# Minibinder design against an SMI1/KNR4 family protein

The target is an SMI1/KNR4 family protein from Eubacteriales.

Target sequence: MKSIEWKRPDKPINREDIAKVEQIFGASFPEDYVNCIQLYHGGKAKPNGVDLNGNVRVFAKLLSFLDDSFYNIVNTYINNKDRFMDGIYPFAIDPGGNYFCFDFRKDKNNPTIVFWNHEIAVNASDYDPEDLKRFSLEEAQERAMEKVCNSFSELLGMLHD

Starting binder sequence: MEKSFDKLQKLQYELMKLIYSLDISDEESKKLENYAFKKSKKIDYKDAKEAMIEIYKEFKKEQ

Folding the sequences together gives this model.
């Protein structure tokens, strides 16, 4: 097992702080993530490389539960909500402004991990029927996502230099 | 219409891009992130890249 150094995390939080975000999302976060973020939310991962479909993506930083953080998890979700499919919630950011997200659509207790690309993501107002006649809005939003793995713990095990 | 929606994500992107491209230390990047958060809430801007460059220049002057 590779050890992850979490650099410069925000101040520790408790389960009550986490539950408030769960209420806003309407989802229950997996325990491996909850255990990590209590100490390390807002932290930068080292190592931070993720192999994904022949590319190396960067797991730059966990989103923060602090209201006054530039990388606040609720603000990040709300600002992108109309581009996310239902059941998709961001928890980490890459250097390009893309997000690692939990995907609860298949299993509300055991979400998988997807990588969400902001350059591909669309909302209803971006949807051009002529260009997307072959795609529904849901299919177009699905194209913005790539499956990474089956759990937060698995994701951390994938990180490399 | 979508200005507030795009602002936060574009600012997150431009700040992260700036930190990585300039190889800013973890300690300095934390200070810059806090500084940028406060400044970005008070600034009306058209271009997130230019706004972040200006914020960074002001940050460096105050160091």
């Amino acid at each position: 097992m590779k050890s992850i150094e979490w650099k410069r995390p925000d101040k520790p939080i408790n389960r009550e702080d986490i539950a408030k975000v769960e209420q806003i999302f309407g989802a229950s976060f997996p325990e491996d993530y909850v255990n990590c973020i209590q100490l390390y939310h807002g932290g930068k991962a080292k190592p931070n490389g993720v192999d994904l479909n022949g590319n190396v993506r960067v797991f730059a930083k966990l989103l923060s539960f602090l209201d006054d953080s530039f990388y606040n998890i609720v603000n990040t979700y709300i600002n992108n909500k109309d581009r996310f499919m239902d059941g998709i919630y961001p928890f980490a950011i890459d250097p390009g402004g893309n997000y690692f997200c939990f995907d609860f659509r298949k299993d509300k207790n055991n979400p998988t991990i997807v990588f969400w690309n902001h350059e591909i993501a669309v909302n209803a107002s971006d949807y051009d029927p002529e260009d997307l006649k072959r795609f529904s809005l849901e299919e177009a939003q699905e194209r913005a996502m790539e499956k990474v793995c089956n759990s937060f713990s698995e994701l951390l095990g994938m990180l490399h230099d | 219409m979508e200005k507030s929606f795009d602002k936060l994500q574009k600012l997150q992107y431009e700040l992260m891009k700036l930190i990585y491209s300039l190889d800013i230390s973890d300690e300095e990047s934390k200070k810059l992130e806090n500084y940028a958060f406060k400044k970005s809430k008070k600034i009306d801007y058209k271009d997130a890249k230019e706004a972040m460059i200006e914020i960074y220049k002001e940050f460096k002057k105050e160091q």

Nothing here is measured: every structure and outcome is a computed prediction.

## Binder helix 1

Step 1 applies Tyr13Ala + Lys42Asn to the starting binder, and modeling suggests a gain in affinity. Tyr13 rests on target Gly96, whereas alanine only grazes that loop, which may favor a small neighbor. Position 42 has no lasting target contact either way, but neither edit is tested alone. Both enter the template, the best design so far, on which each new step builds.

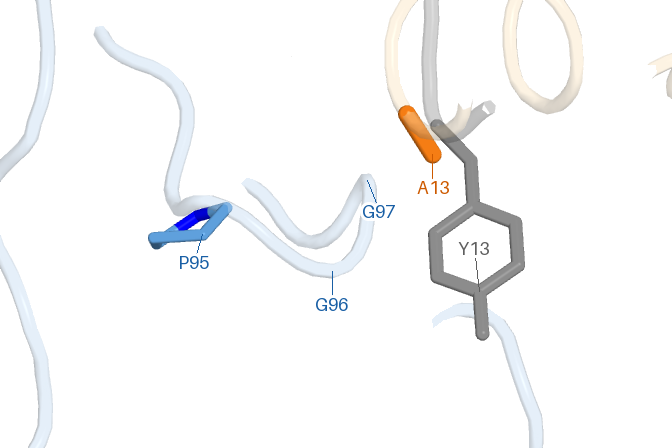
Tyr13Ala beside target Pro95, Gly96 and Gly97, with the old side chain gray, the new one orange and target residues blue. Only one of the repeated predictions is pictured each time, with dashes for its possible hydrogen bonds; the description keeps to bonds found in a majority of the models.

Step 2, Gln12Tyr + Lys17Asp, greatly decreases binding according to the structural model. Gln12 sits against target Phe70, Tyr71 and Ile93 and hydrogen-bonds to Thr76, Tyr99 and the Phe70 backbone; binder Lys17 only skims the target. The variant cannot be placed reliably, perhaps because a bulky ring cannot reproduce glutamine's bonds. The template stays.

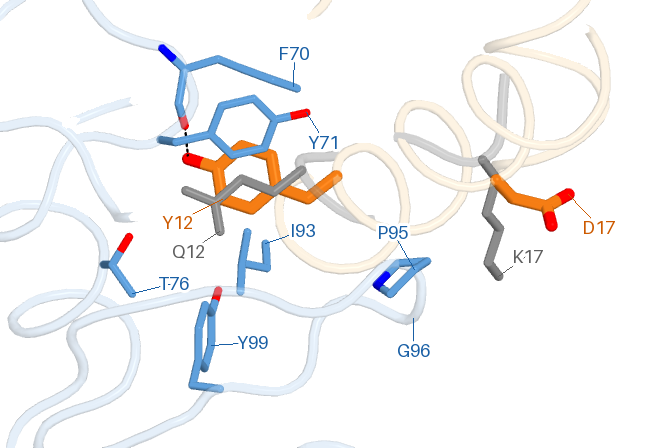
Gln12Tyr + Lys17Asp with target Phe70, Tyr71, Thr76, Pro95 and Tyr99.

In step 3, the Leu11Arg + Gln12Met variant is predicted to bind less strongly than the template. Arg11 largely gives up leucine's contact with target Phe70. Met12 still lies against target Phe70 and Tyr71 but lacks glutamine's hydrogen bonds, suggesting that packing alone is insufficient here. Both edits are dropped.

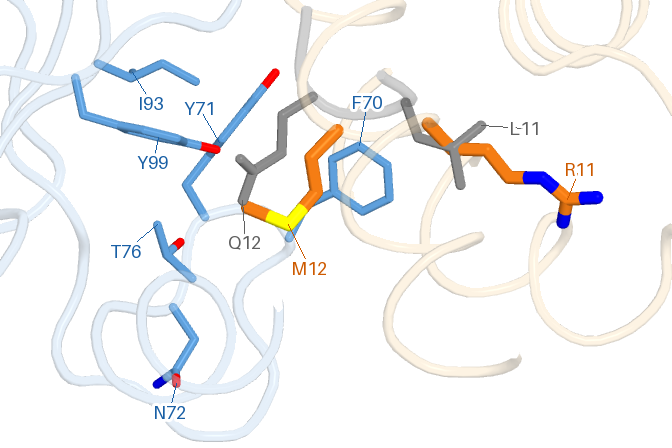
Leu11Arg + Gln12Met with target Phe70, Tyr71, Thr76 and Tyr99.

Step 4, Phe5Leu + Asp6Asn + Ala36Tyr, may well bind far less tightly, going by the prediction, and is discarded. In the template, Phe5 and Ala36 only brush the target, while Asp6 forms a salt bridge with target Arg83. Losing that charge or crowding target Phe70 could matter, but no dependable pose emerges to settle it.

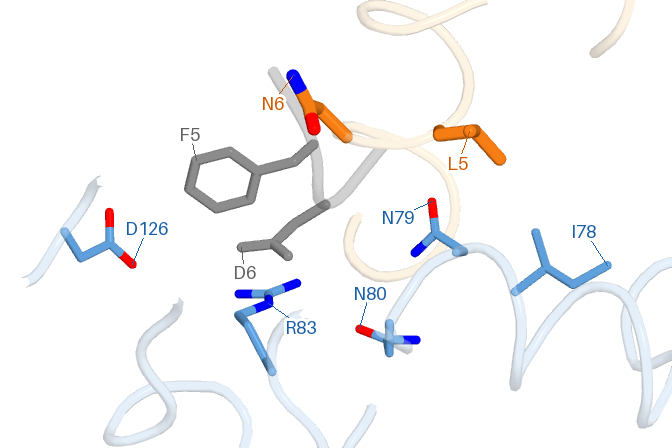
Phe5Leu + Asp6Asn with target Asn79, Asn80 and Arg83.

For step 5, Gln12Met + Met16Tyr + Phe37Lys, modeling suggests a loss of affinity. The binder docks differently: positions 12 and 37 disengage, and position 16 trades target Lys61, Tyr71 and Pro95 for Phe70, Gly96 and Gly97. Every replacement of Gln12 has fared worse, though always alongside other edits. The template stands.

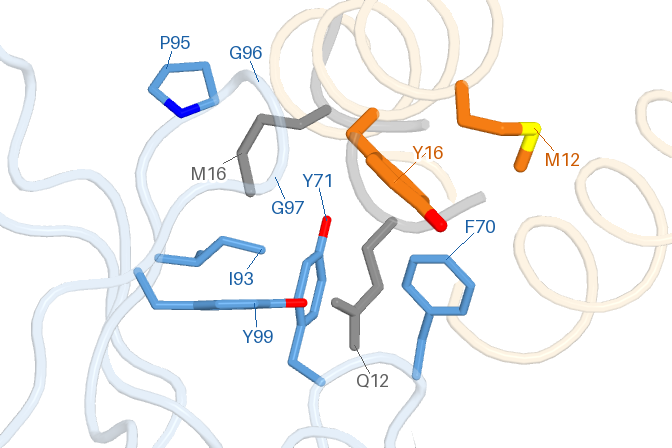
Gln12Met + Met16Tyr with target Phe70, Tyr71, Pro95 and Gly96.

Step 6, Leu15Ile, decreases binding in the structural model. Leu15 leans on target Phe70, and the isoleucine variant has no trustworthy pose. The two side chains are equal in size, so branching next to the backbone probably suits this helical site less well. Leucine stays.

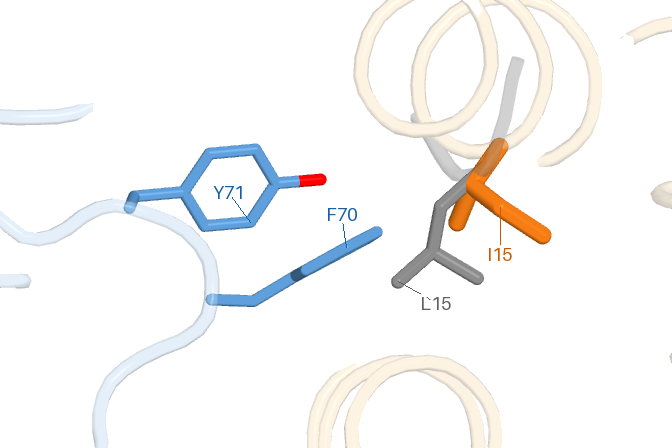
Leu15Ile with target Phe70 and Tyr71.

## The start of binder helix 2

In step 7, the Glu27Pro variant is predicted to bind far less strongly than the template and is dropped. Glu27 lies along target Arg8 and pairs with its charge; with proline, the binder's placement is uncertain. Proline removes the charge and may also distort the helix.

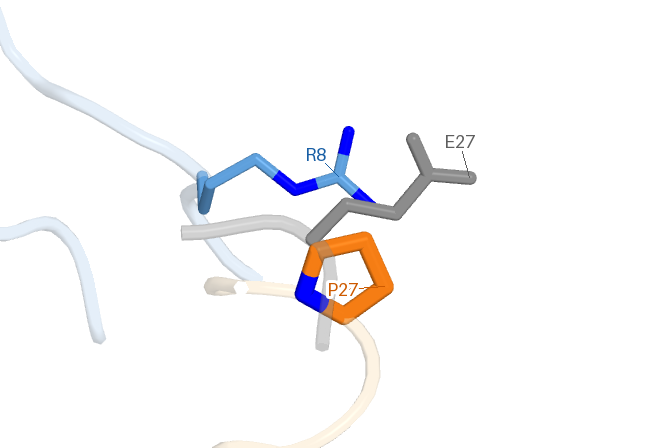
Glu27Pro with target Arg8.

Step 8, Glu27Ile, may well bind about as tightly as the template, as modeled. Isoleucine loses the salt bridge but still presses against target Arg8. The charge therefore seems dispensable, and proline's cost more likely reflects backbone geometry or lost packing. The template keeps Glu27.

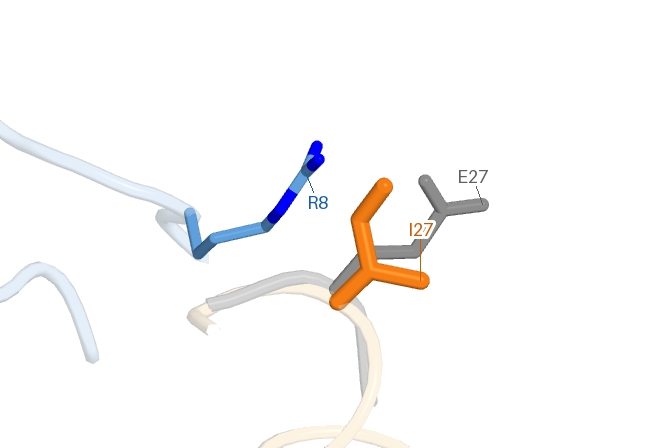
Glu27Ile with target Arg8.

## The face formed by binder helices 1 and 2

With step 9, Met16Ile, modeling suggests that the binder roughly retains its affinity. Position 16 keeps target Tyr71 and Pro95 and exchanges Lys61 for Ala60 and Ile93. Binder Leu8 and Met52 meet target Phe70 as Gln12 stops packing there. Either hydrophobic side chain appears to serve, and methionine stays.

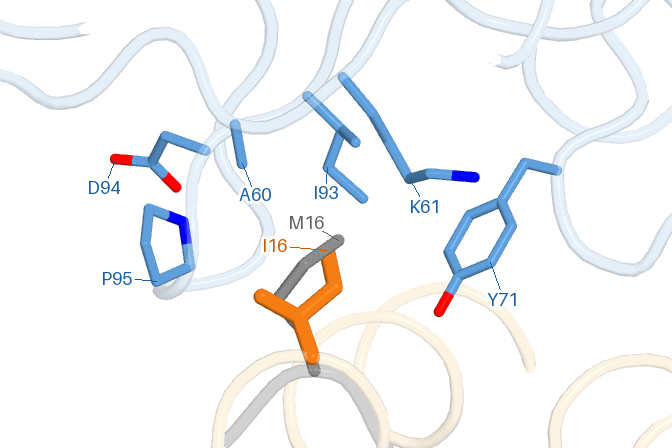
Met16Ile with target Ala60, Lys61, Tyr71, Ile93 and Pro95.

Step 10, Phe5Tyr, leaves binding essentially unaffected in the structural model. Either ring only grazes target Asn79, so the added hydroxyl apparently finds no partner. The edit is not kept.

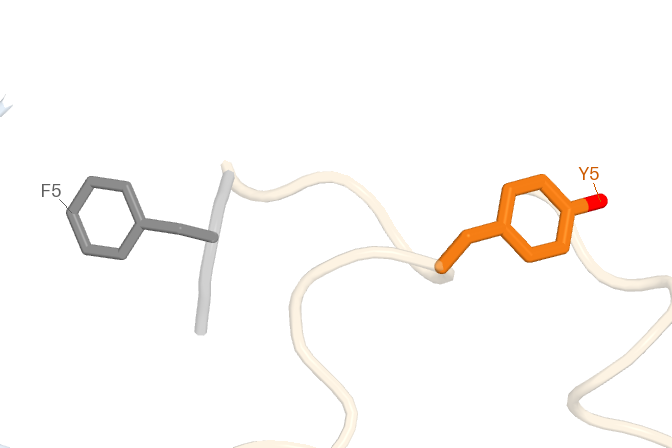
Phe5Tyr, with the old binder overlaid on the new pose and no target residue near enough to draw.

In step 11, the Ser40Thr variant is predicted to bind more strongly and becomes the template. Both side chains only brush target Phe70, but binder Ala36 and Met52 now settle against that ring. The extra methyl group may act indirectly, by adjusting the packing around it.

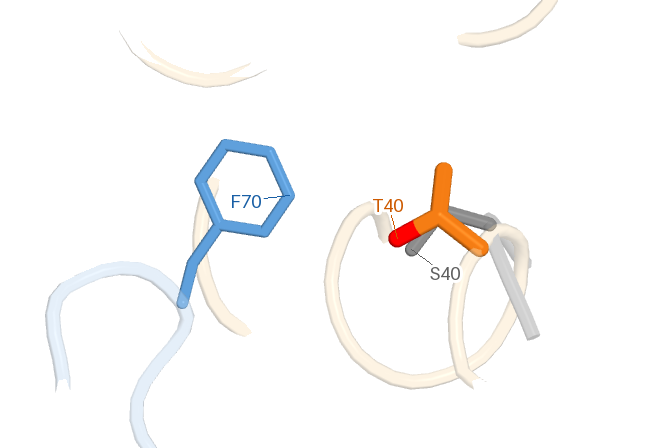
Ser40Thr with target Phe70.

Step 12, Lys7Trp + Leu15Ile + Asp26Glu, may well bind far less tightly, by the prediction. Trp7 forfeits a salt bridge to target Asp82, and Glu26 keeps the bridge to target Lys7 but loses the one to Lys44. Ile15 still meets target Phe70, although it is unfavorable alone in step 6. Any of the three could contribute, and none is kept.

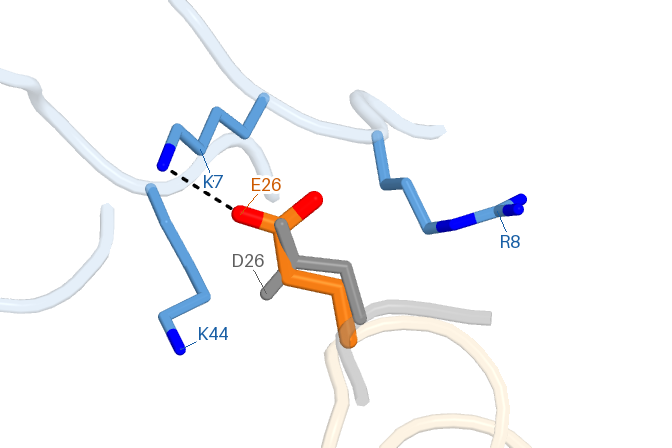
Asp26Glu with target Lys7, Arg8 and Lys44.

## Binder helix 1, from target Asn79 to Pro95

For step 13, Phe5Lys + Gln9Ala + Phe37Leu, modeling suggests a large gain in affinity. Lys5 lies against target Ile78 and Asn79, where Phe5 has no stable contact. Ala9 gives up glutamine's hydrogen bonds to target Gly97 and His118 and rests on Asn79. Leu37 covers target Asp68, Ser69 and Phe70, as phenylalanine does.

Binder Gln12 also switches a hydrogen bond from target Tyr99 to Asn79, and the binder's Met16 backbone bonds to target Tyr71. A smaller residue 9 may let the helix reseat, but no edit is isolated. All three join the template.

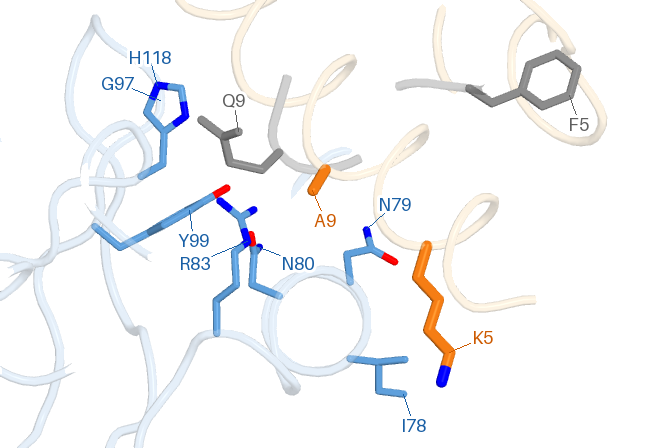
Phe5Lys + Gln9Ala with target Ile78, Asn79, Gly97 and His118.

Step 14, Leu8Gln + Ser21Ala + Tyr35Phe, sharply decreases binding in the structural model and is discarded. Position 8 loses its light touch on target Asn79, and binder Gln12 loses hydrogen bonds to target Tyr71 and Asn79. Positions 21 and 35 never engage the target steadily, so any effect of theirs is presumably indirect.

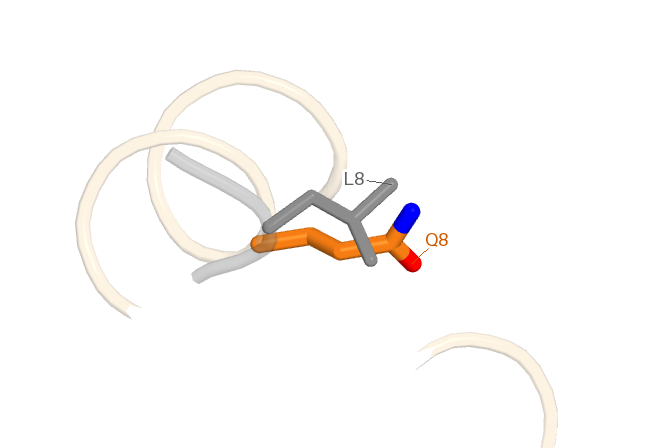
Leu8Gln, with the old binder superimposed on the new pose and no target residue within drawing range.

In step 15, the Leu8Gln + Ile53Glu + Lys57Asn variant is predicted to bind far less strongly and is also dropped. None of the new side chains holds the target, and the pose shifts, parting binder Lys5 from target Asn79 and binder Gln12 from target Phe70. Leu8Gln is the suspect shared with step 14, though a charge at position 53 could also disturb the fold.

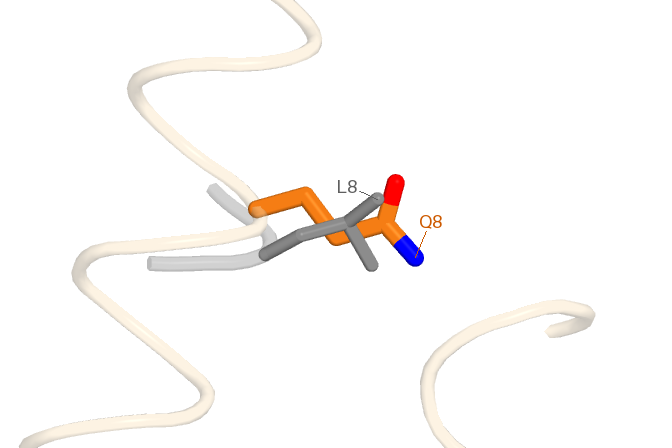
Leu8Gln, with the old binder laid over the new pose and no target residue close enough to show.

Step 16, Ala9Ser, may well bind far less tightly, as modeled. Serine trades packing on target Asn79 for hydrogen bonds to Asn80 and Tyr99. Binder Lys5 pairs with target Asp82 but leaves Ile78, and the hydrogen bonds gained in step 13 disappear. The hydroxyl seems to favor a poorer seating of the helix, so alanine stays.

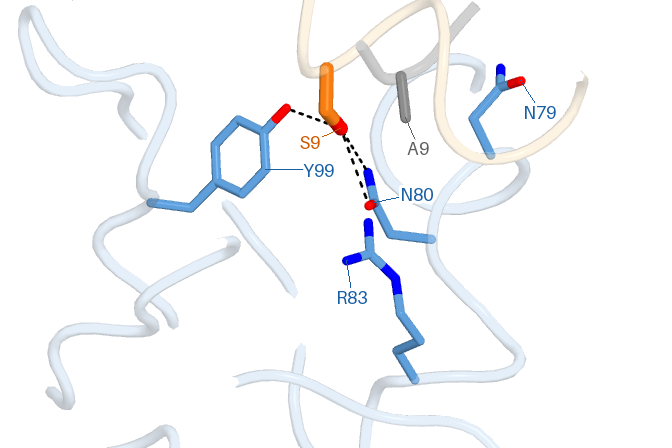
Ala9Ser with target Asn79, Asn80, Arg83 and Tyr99.

With step 17, Tyr20Phe, modeling suggests that the binder loses affinity. The ring keeps target Ala60 and Pro95 and adds Lys61, Tyr71 and Ile93. However, binder Lys5 leaves target Ile78 and Asn79, and binder Gln12 loses its bond to the target Phe70 backbone. Closer packing at one end may unseat the rest of the helix. Tyrosine stays.

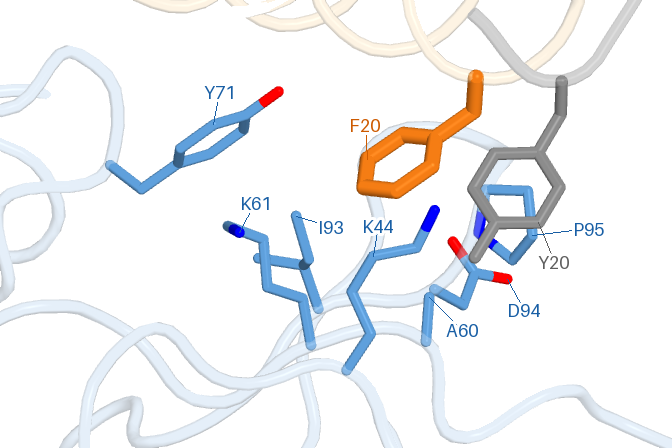
Tyr20Phe with target Ala60, Lys61, Tyr71, Ile93 and Pro95.

Step 18, Asp6Thr, greatly decreases binding according to the structural model and is not kept. Both residues only skim target Arg83, so direct contacts explain little. Binder Ala9 and Gln12 both let go of target Asn79, which again hints at a reseated helix.

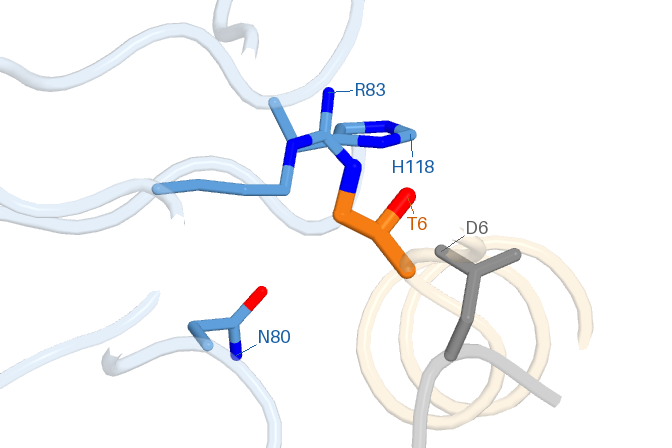
Asp6Thr with target Asn80, Arg83 and His118.

## The whole interface

The best design is the template from step 13, carrying Phe5Lys + Gln9Ala + Tyr13Ala + Phe37Leu + Ser40Thr + Lys42Asn. It is predicted to bind far better than the start, with a confidently modeled interface.

Final binder sequence: MEKSKDKLAKLQAELMKLIYSLDISDEESKKLENYALKKTKNIDYKDAKEAMIEIYKEFKKEQ

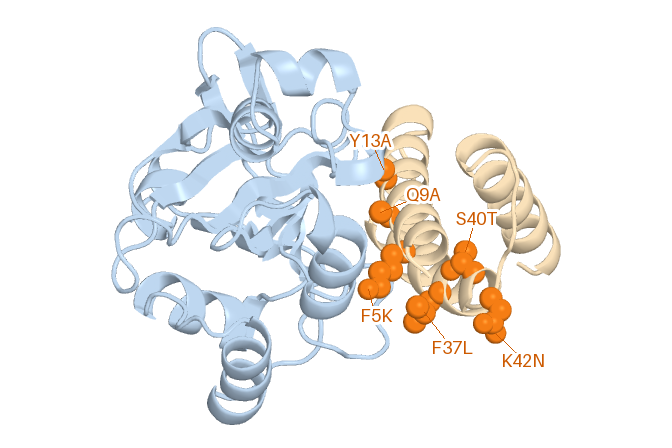
The final complex, with the target pale blue, the binder pale orange and side chains that differ from the start as orange spheres.

The predictions favor a binder centered on Gln12, whose hydrogen bonds reach target Thr76, Asn79 and the Phe70 backbone. Nonpolar binder residues Leu15, Ala36 and Leu37 surround target Phe70, with threonine preferred over serine at nearby position 40. Binder position 16 takes methionine or isoleucine against target Tyr71 and Pro95, and position 20 favors tyrosine over phenylalanine. Facing target Asn79, the preferred combination is binder Lys5 and a small, nonpolar Ala9, with Asp6 and probably Leu8 retained.

On binder helix 2, Asp26, Lys30 and Glu33 complement target charges, while position 27 accepts glutamate or isoleucine against target Arg8. The predictions disfavor proline at 27, isoleucine at 15, serine at 9, threonine at 6 and, on the evidence of combined edits, replacing Gln12. They also disfavor local contacts gained at the expense of helix 1's fit against target Phe70 and Asn79.